Tuning a nanobody against a BRCT domain-containing protein

This site on a BRCT domain-containing protein from Pseudomonadota poses a mixed chemical problem. Leucines lie among lysines and other polar residues, so a binder has to cover greasy surface while leaving charged groups either paired or in water. All structures and binding changes here were computed rather than measured.

Target sequence: MRNFNGGEFEFGEILKATKLPLDVPPPDVTVPERSFCFTGTFAYGSRSFCQNAVLKQGGLALNKVTQKLDYLVIGVYATDAWAHSSYGRKIEQAMEYRDRGFPIAIISEDHWVRFV

Starting nanobody: QVQLVESGGGLVQAGGSLRLSCAASGRTSSIIYMGWFRQAQGKEREFVATINWSNGSTYYTNSVKGRFTISRDDATNTVYLQMNSLKPEDTAIYYCAALALNDDGDDEDYPYAWYWGQGTQVTVSS

Numbering runs sequentially along each chain, without an antibody scheme. All substitutions were in the nanobody, and each mutant was built from and compared with the baseline, the best design up to that point.

Mutant 1 changed D to A at position 109, Y to N at 110, Y to Q at 112 and A to G at 113, all in CDR3. Its predicted grip loosened sharply. Binder D109 had rested against target T66, and Y110 against target L60, L62 and K68. No reliable complex emerged, perhaps because the smaller side chains covered too little of that patch.

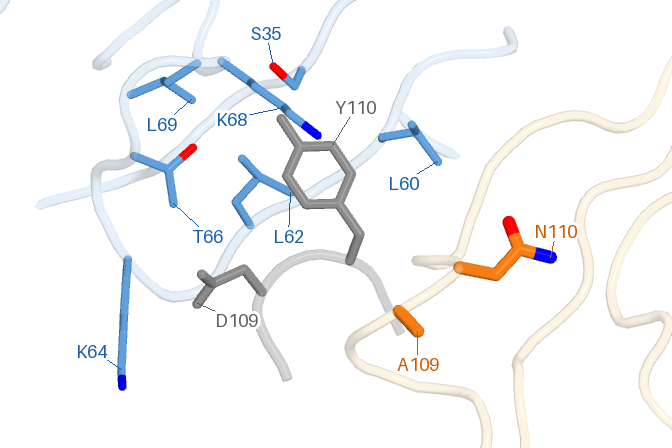
Y to N at 110 and D to A at 109 near target L60, L62, T66 and K68, with old side chains gray, new ones orange and target residues blue. These views use one predicted model apiece and draw its polar contacts as dashes; the description keeps to bonds found in a majority of the models.

Mutant 2 changed Y to R at position 33, Y to V at 59, L to F at 99 and Y to W at 110. It was expected to bind far less avidly than the baseline and could not be placed reliably. Binder Y33 in CDR1 and Y59 in CDR2 had both contacted target K56, but with all three CDRs altered, no single substitution could be blamed.

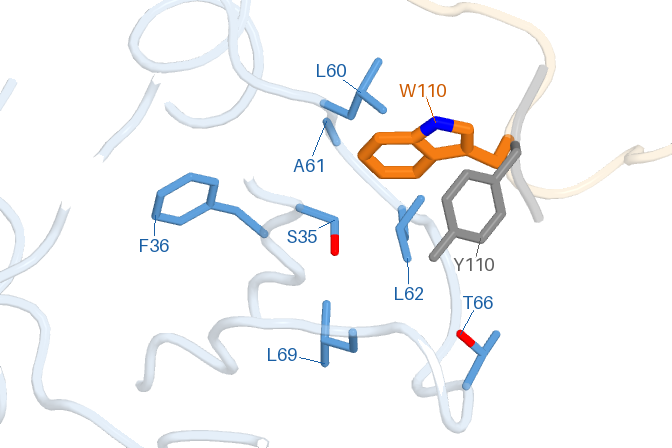
Y to W at 110, with target S35, L60 and L62.

Mutant 3 changed Y to I at position 33, Y to G at 110, Y to V at 112 and A to I at 113. Predicted affinity fell steeply, leaving the binding mode uncertain. Binder positions 112 and 113 had only grazed target L60, so losing the rings at 33 and 110 seemed the likelier cause.

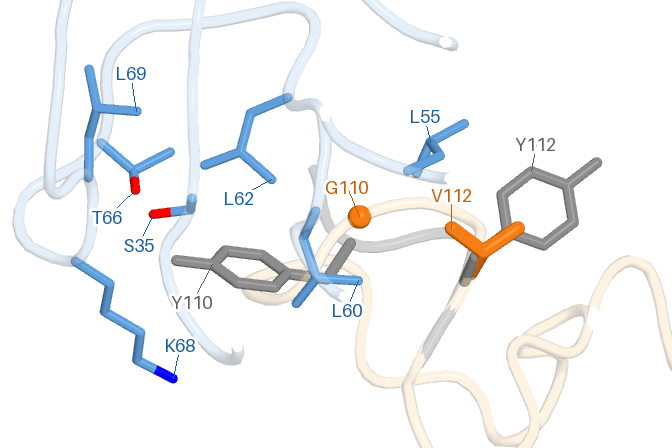
Y to G at 110 and Y to V at 112, with target L60, L62 and K68.

Mutant 4 changed T to Y at position 50 in CDR2, which was predicted to render the nanobody a far less potent binder. Threonine had touched target K56 and hydrogen-bonded to its backbone. Tyrosine gave no dependable complex, plausibly because its ring needs more room and holds the hydroxyl too far out.

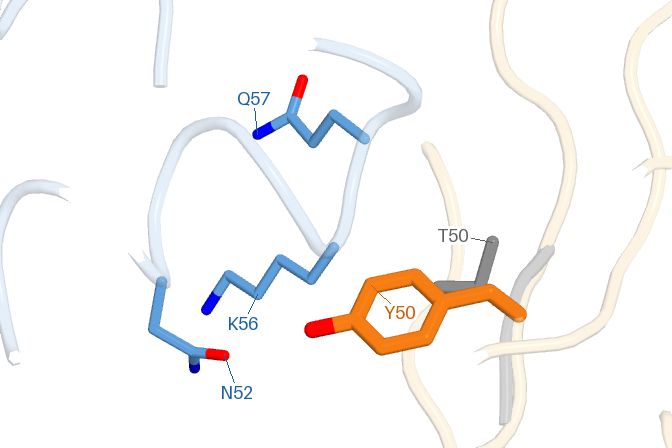
T to Y at 50, with target N52, K56 and Q57.

Mutant 5 changed L to W at position 99 in CDR3. For predicted binding, this was very harmful. Leucine had made a hydrophobic contact with target L55. The broad indole may not have fitted there, though no trustworthy structure showed this.

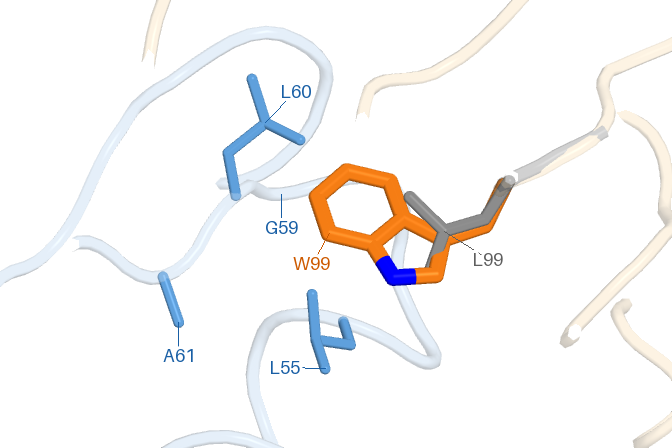
L to W at 99, with target L55 and L60.

Mutant 6 changed Y to F at position 33. Modelled with the target, it seemed a much weaker binder, with no convincing placement. Only a hydroxyl had been removed, suggesting a polar role that the tyrosine's packing against target K56 did not reveal.

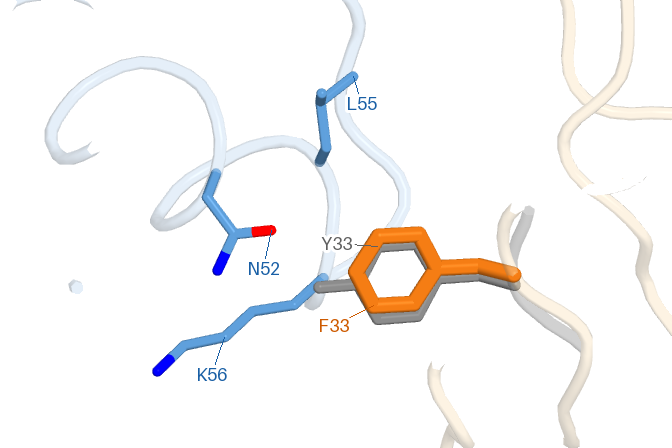
Y to F at 33, with target N52, L55 and K56.

Mutant 7 changed Y to W at position 33, Y to L at 59, D to Y at 109 and Y to Q at 110. Its computed grip loosened greatly. Binder residues facing target K56 and the target's L60/L62 patch were replaced together, probably disturbing both areas, and no new contacts could be assigned.

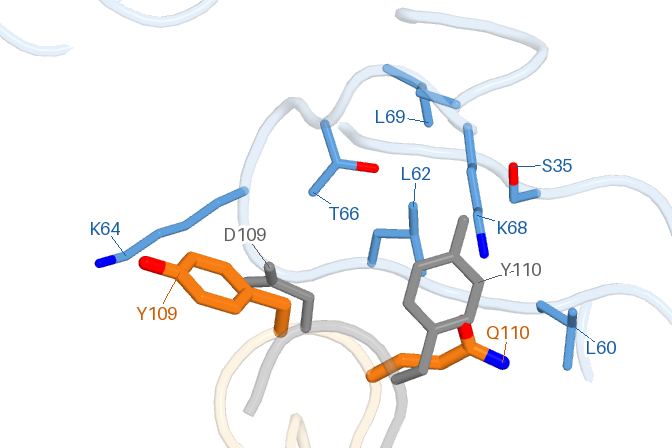
Y to Q at 110 and D to Y at 109, with target L62, K64 and T66.

Mutant 8 changed A to K at position 113. It was predicted to bind more avidly and became the baseline. Lysine, like alanine, only brushed target L60. Elsewhere, binder D107 gained a salt bridge to target K68 and binder W116 a hydrogen bond to target E33, while binder R45 lost its bridge to that glutamate and binder L99 eased away from target L55. The benefit therefore looked indirect, perhaps a shift in how CDR3 sat.

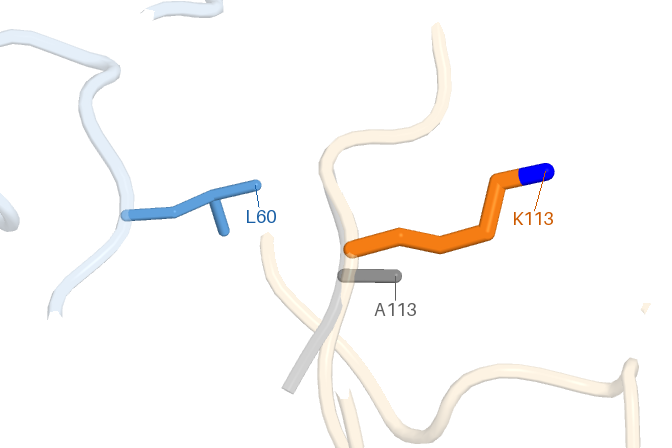
A to K at 113, with target L60.

Mutant 9 changed Y to R at position 33, Y to L at 59, Y to M at 110 and Y to W at 112. Predicted affinity dropped sharply, with no reliable complex. In the new baseline, binder Y33 and Y110 hydrogen-bonded to target N52 and S35, respectively. Methionine lacks tyrosine's hydroxyl, and arginine may have been unwelcome beside target K56.

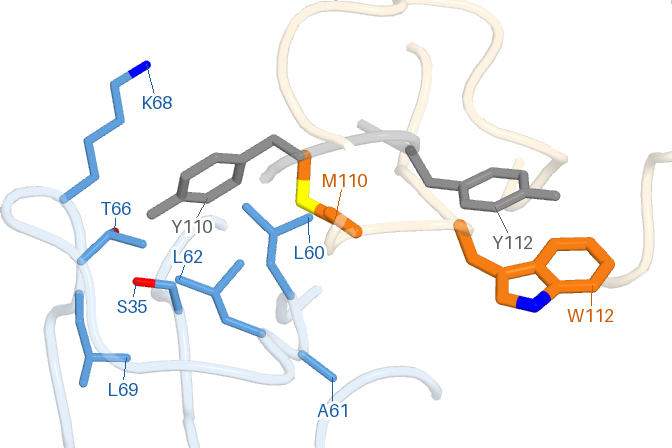
Y to M at 110 and Y to W at 112, with target S35, L60 and L62.

Mutant 10 changed G to T at position 105 in CDR3. This left predicted binding about equally potent, and it was not kept. Neither residue touched the target consistently. Binder L99 regained target L55 while binder D107 lost its bridge to target K68, possibly an even trade.

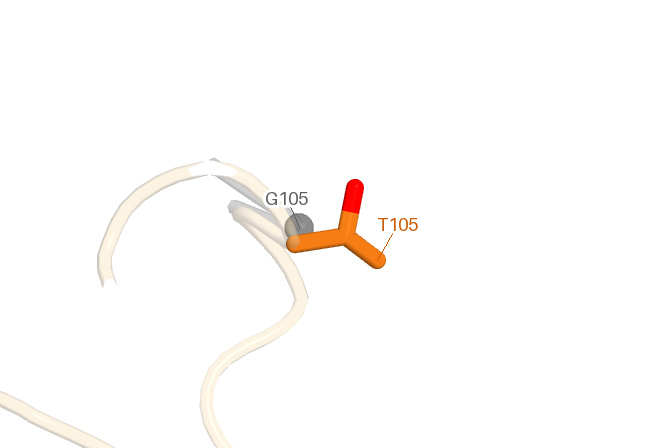
G to T at 105, with no target residue near enough to draw.

Mutant 11 changed Y to M at position 33, T to K at 50, D to I at 109 and Y to R at 110. For computed binding, the set was severely harmful and left the interface undefined. It removed binder D109's salt bridge to target K64 and added positive charges where target K56 and K68 had been contacted, so repulsion may have contributed.

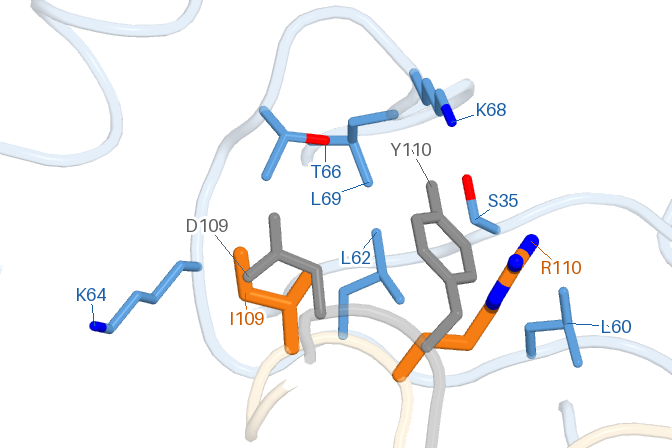
Y to R at 110 and D to I at 109, with target L62, K64 and K68.

Mutant 12 changed Y to N at position 33, Y to W at 59, L to D at 99 and Y to K at 110. In the model it appeared to bind far more weakly and found no clear orientation. Binder positions 99 and 110 had lain by target leucines, probably poor surroundings for the new charges.

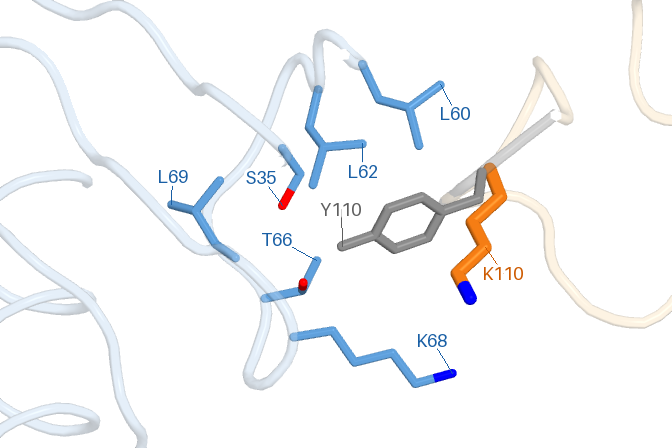
Y to K at 110, with target L60, L62 and K68.

Mutant 13 changed Y to E at position 33, Y to R at 59, D to Y at 109 and Y to L at 110. Its predicted grip slackened drastically. Glutamate could in principle have paired with target K56, but no credible complex supported that, and both tyrosines contacting that lysine were gone, along with the acid paired with target K64.

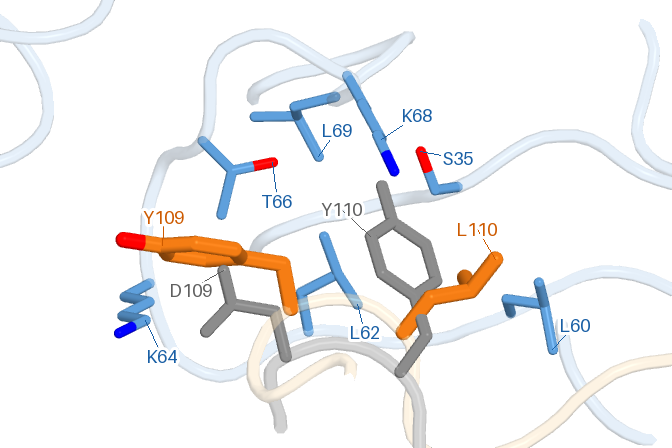
Y to L at 110 and D to Y at 109, with target L62, K64 and T66.

Mutant 14 changed Y to L at position 33. It was expected to bind much less avidly, and its placement was uncertain. Tyrosine had leaned on target K56 while hydrogen-bonding to target N52. Leucine, like phenylalanine earlier, offers no side-chain hydrogen bond, suggesting that hydrophobic bulk alone was insufficient.

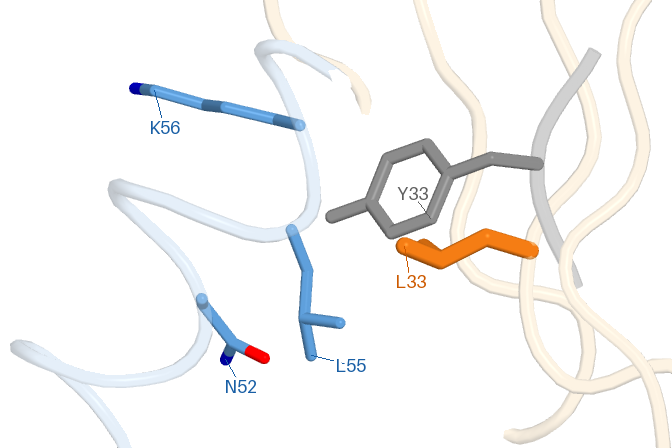
Y to L at 33, with target N52, L55 and K56.

Mutant 15 changed D to V at position 109. Predicted affinity went down. Valine kept contact with target K64 and T66 and added target L62, but could not maintain the salt bridge to K64. That charge pair apparently mattered more than the extra packing and a restored bridge from binder R45 to target E33.

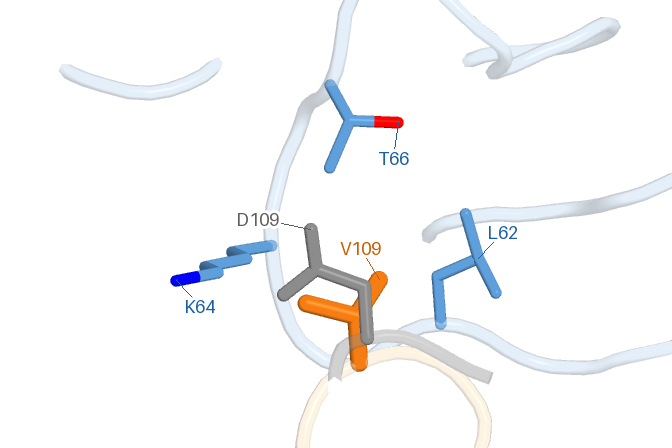
D to V at 109, with target L62, K64 and T66.

Mutant 16 changed S to N at position 57, L to Y at 99, G to T at 105 and P to R at 111. Together these were predicted to make a more potent binder, which became the baseline. Binder Y99 settled against target L55, which leucine had only skimmed, while the other three made no lasting target contact. Salt bridges formed from binder E44, R45 and D107 to target R34, E33 and K64, respectively. Meanwhile, binder Y33 lost its hydrogen bond to target N52, D107 its bridge to target K68, and D109 its contact with target T66. No substitution could be credited alone.

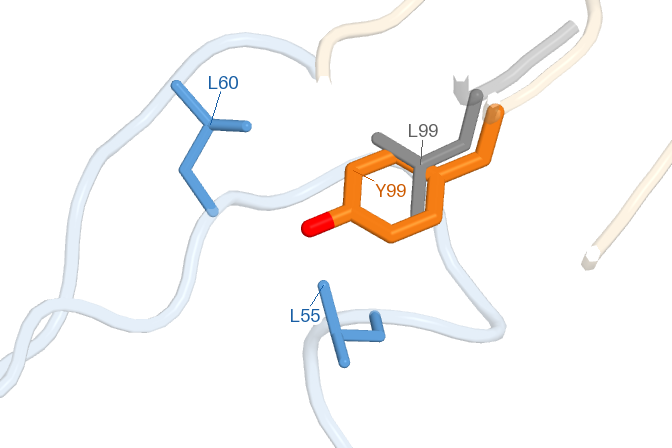
L to Y at 99, with target L55 and L60.

Mutant 17 changed Y to R at position 33, T to Y at 50, Y to N at 99 and Y to R at 110. For predicted binding, this was highly damaging, and no dependable complex remained. The three lost tyrosines had covered target L55, K56 and L62, and tyrosine at binder position 50 had already fared badly alone.

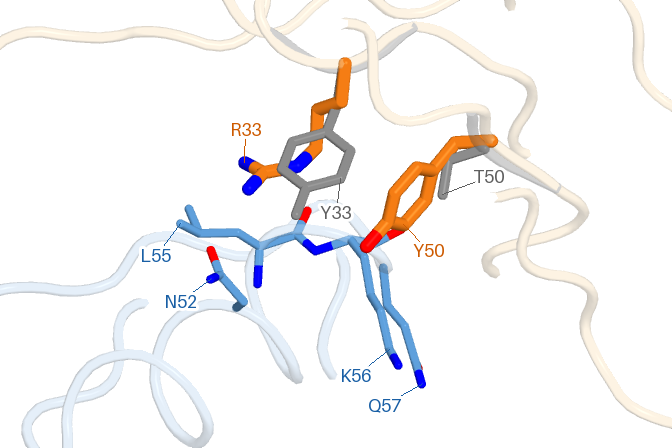
Y to R at 33 and T to Y at 50, with target N52, L55, K56 and Q57.

The best design overall was mutant 16, which carried N57, Y99, T105 and R111 plus the earlier K113, and was predicted to bind far better than the start.

Final sequence: QVQLVESGGGLVQAGGSLRLSCAASGRTSSIIYMGWFRQAQGKEREFVATINWSNGNTYYTNSVKGRFTISRDDATNTVYLQMNSLKPEDTAIYYCAAYALNDDTDDEDYRYKWYWGQGTQVTVSS

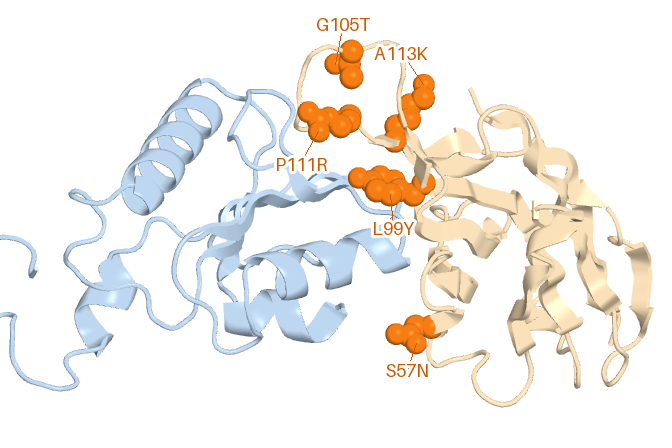
The final complex, with the target pale blue, the binder pale orange and side chains differing from the start as orange spheres.

The predictions favored a binder that surrounded the target's helical L55 and K56 with tyrosines at 33, 59 and 99 and a small hydrogen-bonding threonine at 50. The evidence was most direct at 33 and 50. In CDR3, they favored acids at 107 and 109 near target K64, and lysine at 113. Binder Y110 covered target L62, and every mutant replacing it fared badly, although it was never changed alone.

Untested binder residues completed the modelled interface. Aromatic F37 and F47 lay against target Q57, W114 hydrogen-bonded to the backbone of target G58 and G59, and charged E44 and R45 paired with target R34 and E33. The predictions argued against phenylalanine or leucine at binder position 33, tyrosine at 50, tryptophan at 99, valine at 109, and replacing several contact residues at once.